The target is the FAD assembly factor SdhE from Granulosicoccus.

Target sequence: MNVEAEKLSKLRWRCRRGMRELDQAMRAYLDDHYVAASADEQALFEELQDLQDPDLFKLISGKAKEARYQIILDKMSFTLASRT

Starting antibody Fv, numbered sequentially along each chain: VH: QVQLQQPGADLVRPGVSVKLSCKASGYTFTDSYINWVKQRPGQGLEWIGMIDFFDGDTRLSQKFKDKATLTVDKSSSTAYMQLSSPTSEDSAVYYCAREDVEKDALDYWGQGTLVTVSA VL: DIVLTQSPASLTVSLGQRATISCRASKSISNSIDNFLEWYQQKPGQPPKLLIYRASNLASGIPARFSGSGSRTDFTLTINPVEADDVATYYCQQDFKLPLTFGGGTKLEIK

Modelled complex:
């Protein structure tokens, strides 16, 4: 398995969180946006995976704002809305 | 074929820790998680916790926080659950089950290990 | 923790009839995308077997006489027609939020 494929597998493992709303958002970005994103944006997504679930939930639900993550959060929201 | 192999029974003395095994085969571990479930005789199902194989990250039910320790050995494709300080309340069948990332469900279960804690 | 309440606790039906099992969640386990409820069948001496995932999707190898429906807090497993092989205990389980929780079970018997 090449290094890029192994990295994507690790990222997919880390999409499993304490609630399915978080899983759905993380998987939506990974599936549709991560590979085509810039290296800087990819690093920001990986930072989001390092957050604890309460903090991640506040960002994904819009209860907290962090400008540096907003491009990723917007892509999550847009992709999830298109899947409903 | 996906298989989760568990030993059928384990007789345990009170207070002597026991380590239950769950050997996985027939799939790529990056596609699933291992969950552990307790069932006392004639009773319902109770979730203990889950572990990912990649980082070894665990999530435990609060009830089992001080009772169970989940680990994995990636080289042997085996998940483990250790029960500390067993009592008669720990006598049960313990299942491991695969959580499929696409179904979001426990789609394959081991046959379970009957743990009997004797006096 | 999300509590799942199954009814009835036991159910006796004749071969060929319809069996209906209810599972109620203490809070919604659905969002705009999915319903996070599973159904399992467990026969004596065997592990649980997945029947239905995401409330209504039939698992691989499960006969079409099993079906699931419902959303939010109210879910139903239907077996129609009931066959002798269906004697078992049935559990619902939510996977919306950890910890995973199971219903108390419904024992199906054939008269």
């Amino acid at each position: 398995m090449n290094v890029e494929a192994e990295k994507l597998s690790k990222l997919r493992w880390r999409c499993r969180r304490g609630m399915r709303e978080l899983d759905q958002a993380m998987r939506a970005y990974l599936d549709d946006h991560y590979v085509a994103a810039s290296a800087d944006e990819q690093a920001l997504f990986e930072e989001l995976q390092d957050l604890q679930d309460p903090d991640l939930f506040k960002l994904i639900s819009g209860k907290a704002k962090e400008a540096r993550y907003q491009i990723i959060l917007d892509k999550m929201s847009f992709t999830l809305a298109s899947r409903t | 074929q996906v298989q989760l192999q568990q030993p059928g029974a384990d007789l345990v003395r009170p207070g002597v820790s026991v380590k239950l095994s769950c050997k996985a085969s027939g799939y790529t571990f990056t596609d699933s998680y291992i969950n552990w479930v307790k069932q006392r005789p004639g009773q319902g199902l109770e979730w203990i916790g889950m572990i990912d194989f990649f980082d070894g990250d665990t999530r435990l039910s609060q009830k089992f926080k001080d009772k169970a320790t989940l680990t994995v050995d990636k080289s042997s494709s085996t998940a483990y659950m250790q029960l500390s300080s067993p009592t008669s309340e720990d006598s049960a069948v313990y299942y491991c089950a695969r959580e499929d990332v696409e179904k979001d469900a426990l789609d394959y279960w081991g046959q379970g290990t009957l743990v009997t804690v004797s006096a | 923790d999300i509590v799942l309440t199954q009814s009835p606790a036991s159910l006796t039906v004749s071969l060929g009839q319809r069996a209906t099992i209810s599972c109620r969640a203490s809070k919604s386990i659905s969002n705009s995308i999915d319903n996070f409820l599973e159904w399992y069948q467990q026969k004596p001496g065997q592990p649980p077997k997945l029947l239905i995932y995401r409330a209504s999707n039939l698992a691989s190898g499960i006969p079409a006489r099993f079906s699931g429906s419902g959303s939010r807090t109210d879910f139903t497993l239907t077996i129609n027609p009931v066959e002798a092989d269906d004697v078992a205990t049935y559990y619902c389980q939510q996977d919306f939020k950890l910890p995973l929780t199971f219903g108390g079970g419904t024992k199906l018997e054939i008269k």

All structures and binding effects here are model predictions, and experiments might show something different.

## Round 1

Heavy-chain F29M changes a residue that grazes target W13, and heavy-chain D52Y one that rests against it. The variant is predicted to bind about as tightly as the starting design, which remains the current lead. M29 makes no lasting contact, and Y52 simply takes over the contact with W13.

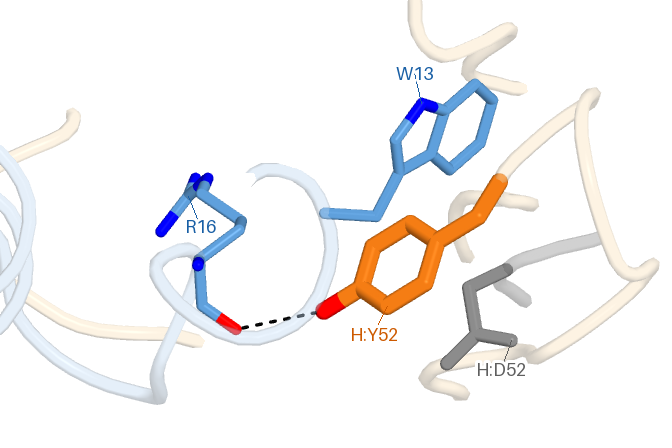
Heavy-chain D52Y beside target W13 and R16, with the old side chain gray, the new one orange and target residues blue. Dashes in these pictures mark polar contacts in a single prediction; the discussion ignores those that don't recur across predictions.

## Round 2

Light-chain D34F replaces a hydrogen-bond partner of target Q24. Light-chain D95S replaces an aspartate that forms salt bridges with target R16 and R20. Predicted binding is far weaker, and the model cannot place the antibody reliably. Removing acids from an arginine-rich site is a plausible cause.

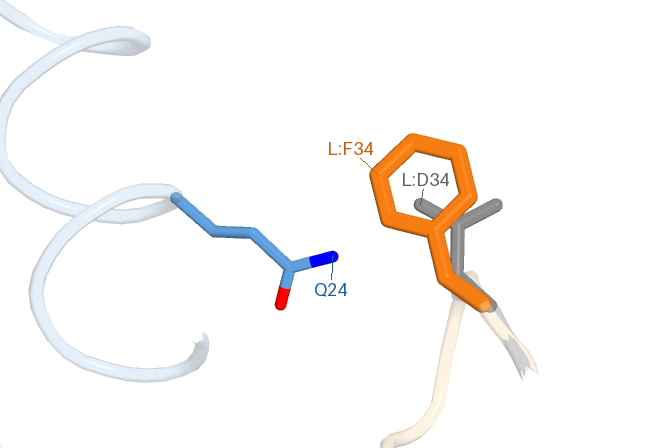
Light-chain D34F near target Q24, with the variant overlaid on the earlier design's pose.

## Round 3

Heavy-chain D55E and D104E lengthen aspartates that, respectively, brush target R14 and pair with target R20 and R27. Light-chain L98F changes a leucine lying against target G18. This design is predicted to bind more tightly and becomes the current lead, with all three carried forward.

E55 reaches target K10 and W13, and E104 keeps its salt bridges. F98 retains a backbone hydrogen bond to G18 while spreading across the target's R16–G18 loop. The added coverage probably helps, though no substitution is tested alone.

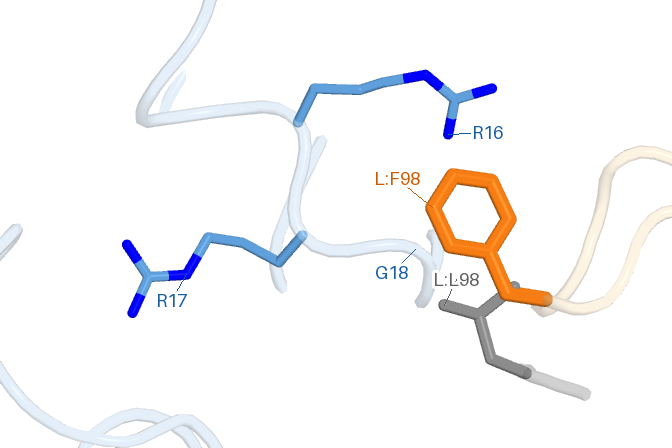
Light-chain L98F with target R16, R17 and G18.

## Round 4

Heavy-chain Y33P replaces a ring lying against target W13, while heavy-chain T58W changes a residue that only skims it. The pair is predicted to bind more weakly. P33 still meets W13 and W58 stays peripheral, but heavy-chain T30 and V101 lose backbone hydrogen bonds to target R12 and R27. Proline may disturb the loop's shape.

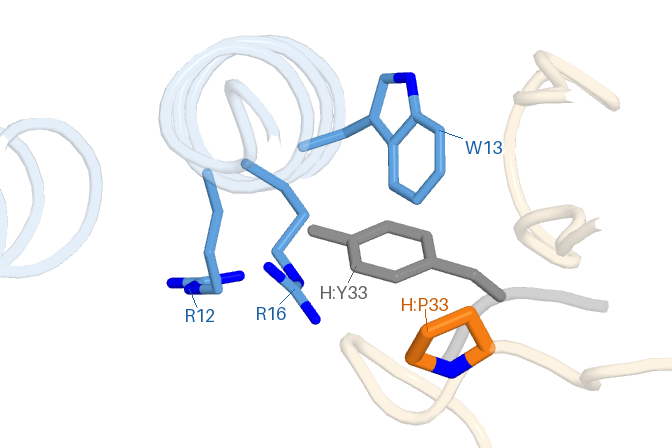
Heavy-chain Y33P with target R12, W13 and R16.

## Round 5

Light-chain I33T alters a contact with target Q24, and light-chain F98Y adds a hydroxyl to the ring covering target R16–G18. The model predicts much weaker binding and settles on no trustworthy arrangement. Both substitutions make nonpolar contacts more polar, which may be costly if the hydroxyls find no partners.

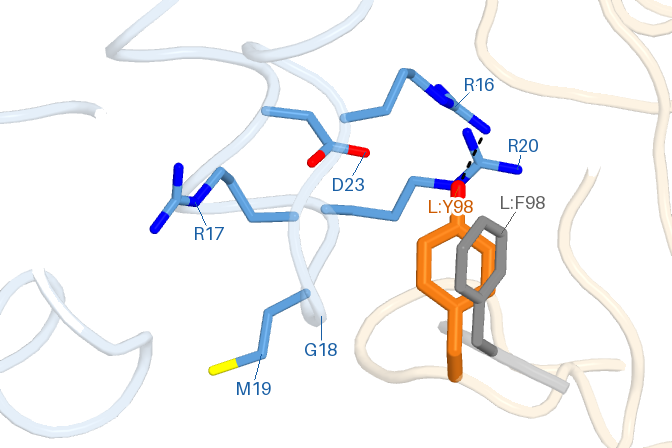
Light-chain F98Y beside target R16–R20 and D23.

## Round 6

Heavy-chain R59N shortens an arginine that leans on target W13 and hydrogen-bonds to the target's R16 backbone. Light-chain F36W enlarges a ring against target R20. Binding is predicted to be far weaker, with no dependable structure. Asparagine may fall short of the backbone, or tryptophan may crowd R20.

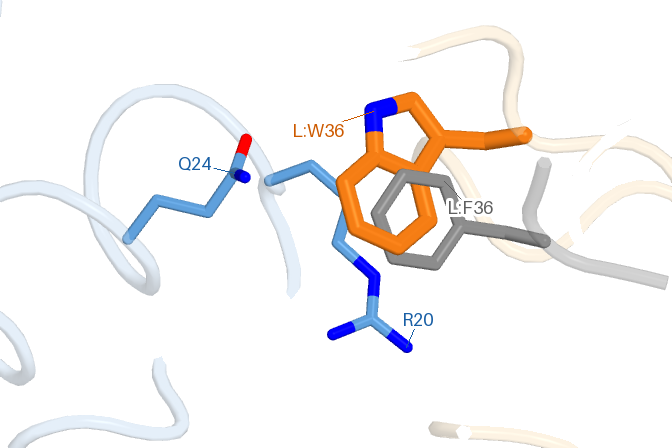
Light-chain F36W with target R20 and Q24.

## Round 7

Heavy-chain D52W puts a large ring where aspartate touches target W13, and light-chain D95M removes the acid paired with target R16 and R20. The variant is predicted to bind more weakly. W52 extends to target S9 and K10, while M95 keeps the backbone hydrogen bond to R20 but loses the salt bridges. Since tyrosine at heavy-chain 52 seemed tolerated, the missing charge is the likelier culprit.

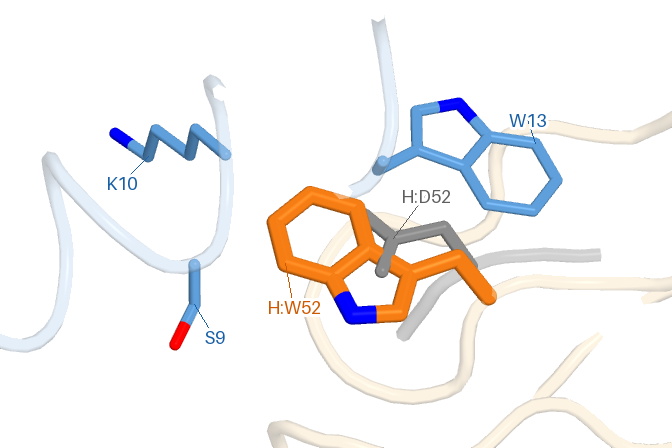
Heavy-chain D52W with target S9, K10 and W13.

## Round 8

Heavy-chain F54Q replaces a ring contacting target M1, E6, S9 and K10, and light-chain K97Q changes a residue at the fringe of target G18. Predicted binding is essentially unchanged, and the current lead stands. Both glutamines make only glancing contact, suggesting that the ring contributes less than its footprint implies.

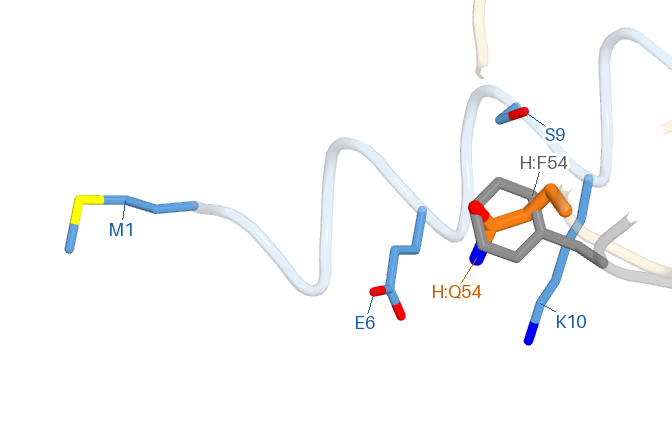
Heavy-chain F54Q with target M1, E6, S9 and K10.

## Round 9

Heavy-chain Y33D replaces the ring against target W13, light-chain D95Q neutralizes the partner of target R16 and R20, and light-chain K97L changes a marginal neighbor of target G18. Together they are predicted to bind much more weakly, and the complex cannot be modelled with confidence. Losing the ring or the acid probably matters more than losing the peripheral lysine.

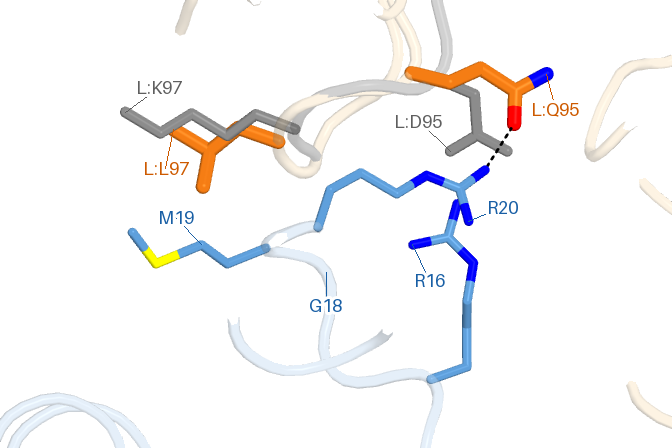
Light-chain D95Q and K97L with target R16, G18, M19 and R20.

## Round 10

Heavy-chain D52N swaps acid for amide against target W13, and heavy-chain E102D shortens a residue with no persistent target contact. The model predicts tighter binding, so both enter the current lead.

D102 forms a salt bridge with target R27. N52 stays against W13, while heavy-chain Y33 and D57 gain hydrogen bonds to the target's R12 backbone and W13, respectively. Better charge pairing and a rearrangement around W13 could each contribute.

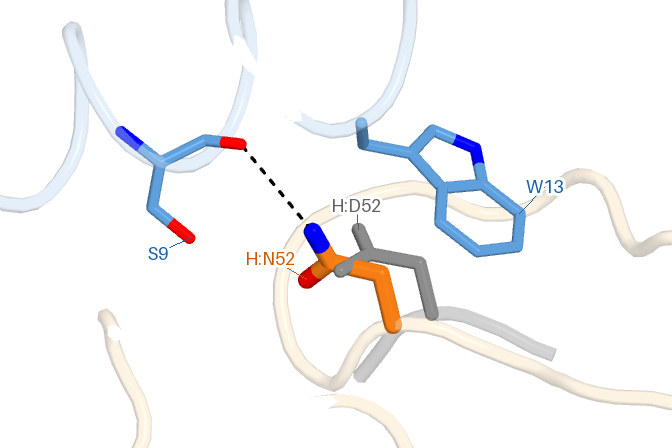
Heavy-chain D52N with target S9 and W13.

## Round 11

Heavy-chain A105I enlarges a residue without stable target contact, and light-chain N31F replaces a hydrogen-bond partner of target Q24. The result is predicted to bind more tightly and takes over as the current lead, keeping both.

F31 lies across target E21, Q24 and L80, plausibly burying more surface than asparagine could. I105 still makes no steady contact, but it might act indirectly, since neighboring heavy-chain E104 gains a salt bridge to target R16.

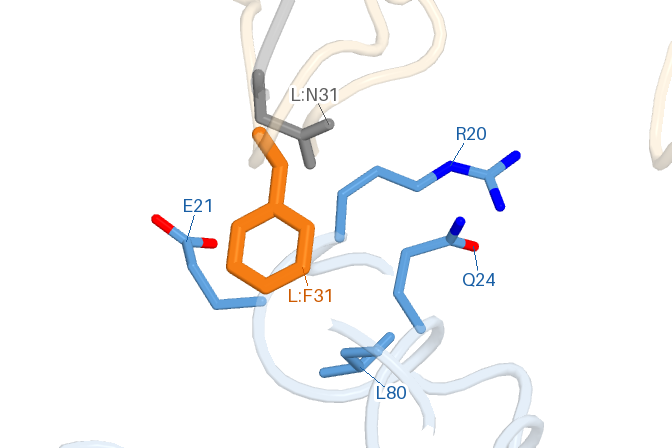
Light-chain N31F with target R20, E21, Q24 and L80.

## Round 12

Heavy-chain Y33E and D57Y both change residues that sit against target W13. Predicted binding drops sharply, leaving no credible pose. Every variant replacing heavy-chain Y33 has fared worse, always alongside other substitutions, which suggests that W13 prefers a ring at this position.

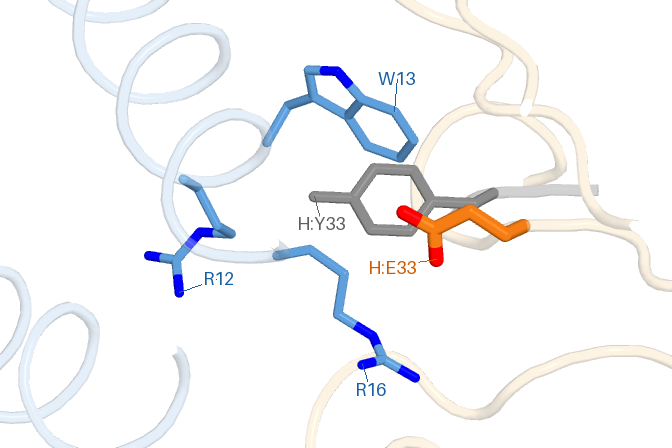
Heavy-chain Y33E with target R12, W13 and R16.

## Round 13

Heavy-chain R59D replaces a hydrogen-bond donor to the backbone of target W13 and R16. Heavy-chain E99Q neutralizes a salt-bridge partner of R16, and light-chain K97T alters a faint contact with target G18. The variant is predicted to bind far more weakly, and its placement is unreliable. Aspartate cannot donate to backbone carbonyls, so even this basic target may not welcome acids everywhere, although E99Q could equally be responsible.

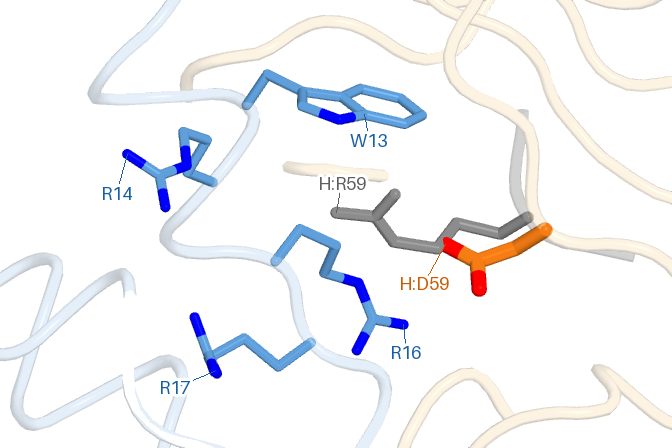
Heavy-chain R59D with target W13, R14, R16 and R17.

## Round 14

Heavy-chain M50Y replaces a flexible contact with target W13. Heavy-chain V101W enlarges a residue that touches target R12 and hydrogen-bonds through its backbone to target R27. Much weaker binding is predicted. W101 keeps those contacts and adds W13, but Y50 leaves W13 and heavy-chain R59 loses its hold on W13 and R16. The extra bulk seems to displace useful neighbors.

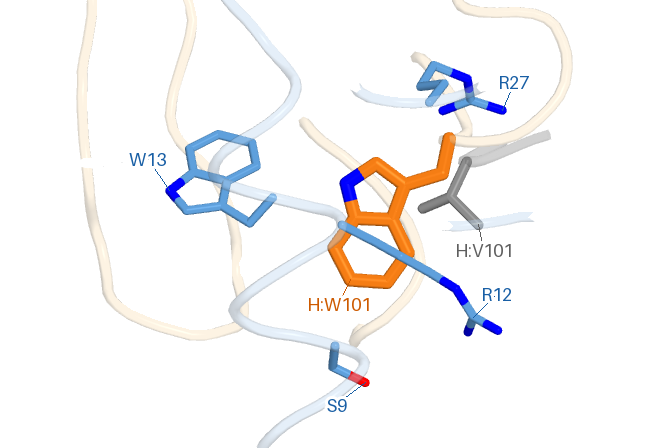
Heavy-chain V101W with target S9, R12, W13 and R27.

## Round 15

Heavy-chain M50H changes the methionine against target W13, and light-chain I33F the isoleucine against target T84. This pair is predicted to bind more weakly. Both new rings keep those partners, yet light-chain F31 loses target L80 and light-chain D95 loses its salt bridge to target R16. Rigid rings may fit these positions less well than aliphatic side chains.

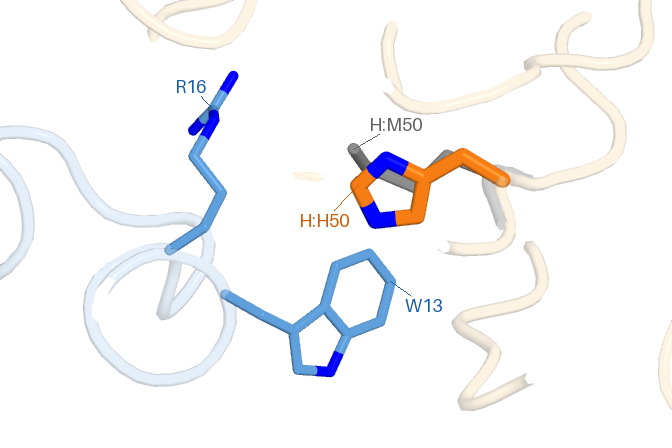
Heavy-chain M50H with target W13 and R16.

## Round 16

Heavy-chain F54Y adds a hydroxyl to a ring touching target E6 and K10, while light-chain F98L restores leucine where phenylalanine covers target R16–G18. The prediction is for far weaker binding. Y54 gains a hydrogen bond to E6, but L98 reaches only G18, and light-chain D95 again loses R16. Because heavy-chain 54 seemed to tolerate glutamine, losing F98 is the more likely cause.

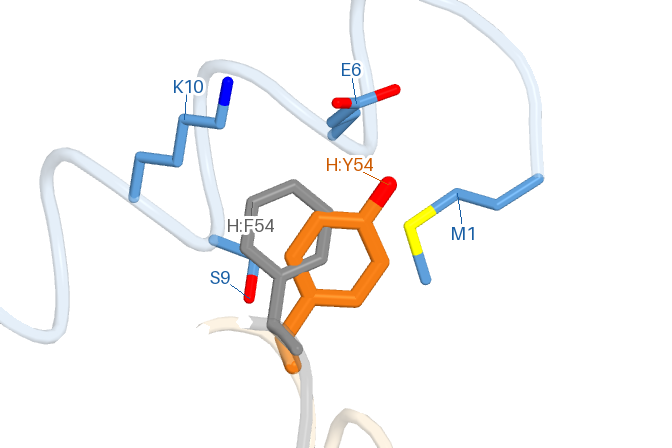
Heavy-chain F54Y with target M1, E6, S9 and K10.

## Round 17

Heavy-chain E55D and light-chain F31N restore starting residues at positions touching target K10 and target E21, Q24 and L80, respectively. The variant is predicted to bind more weakly. D55 loses steady contact, and N31 regains its Q24 hydrogen bond but gives up the broader footprint. This supports the value of reach and coverage without separating the two.

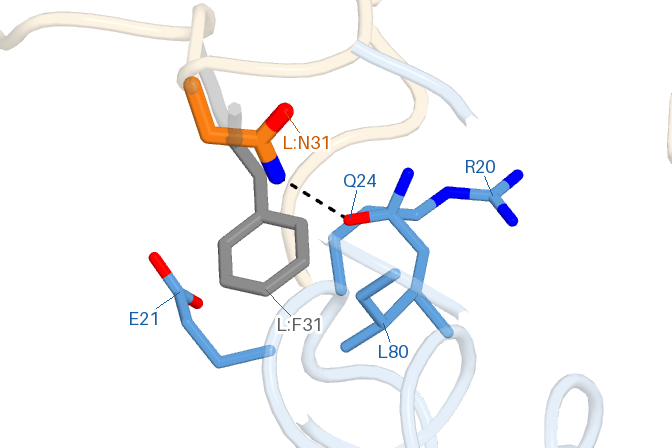
Light-chain F31N with target R20, E21, Q24 and L80.

## What the predictions favor

The best design comes from round 11 and is predicted to bind far more tightly than the start, with a confidently modelled interface. It carries heavy-chain D52N, D55E, E102D, D104E and A105I, and light-chain N31F and L98F.

Final sequence: VH: QVQLQQPGADLVRPGVSVKLSCKASGYTFTDSYINWVKQRPGQGLEWIGMINFFEGDTRLSQKFKDKATLTVDKSSSTAYMQLSSPTSEDSAVYYCAREDVDKEILDYWGQGTLVTVSA VL: DIVLTQSPASLTVSLGQRATISCRASKSISFSIDNFLEWYQQKPGQPPKLLIYRASNLASGIPARFSGSGSRTDFTLTINPVEADDVATYYCQQDFKFPLTFGGGTKLEIK

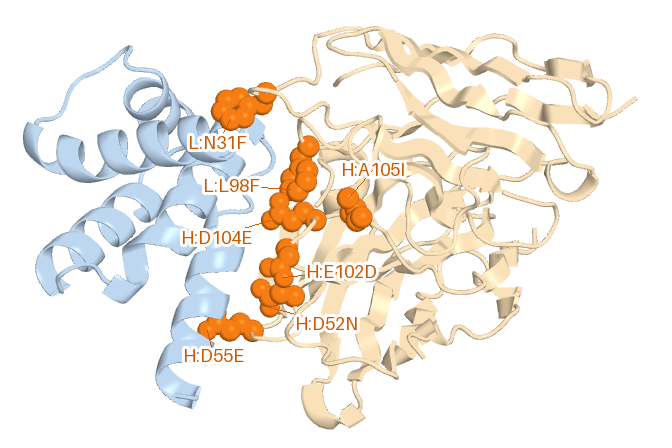
The whole final complex, with the target pale blue, the antibody pale orange and side chains that differ from the start as orange spheres.

The predictions favor acids facing target R16, R20 and R27, supplied by heavy-chain E99, D102 and E104 and light-chain D95. Around target W13, they favor heavy-chain Y33's ring, M50's flexibility and R59's long hydrogen-bond donor, with E55 reaching target K10. Phenylalanine suits light-chain 98 over the target's R16–G18 loop, light-chain 36 against target R20, and light-chain 31 across target E21, Q24 and L80. Heavy-chain 52 and 54 and light-chain 97 appear more forgiving.

Since the substitutions came in groups, these preferences are inferences. They argue against neutralizing light-chain D95, replacing heavy-chain Y33 or R59, putting rings at heavy-chain 50, or exchanging light-chain F98 for leucine or tyrosine.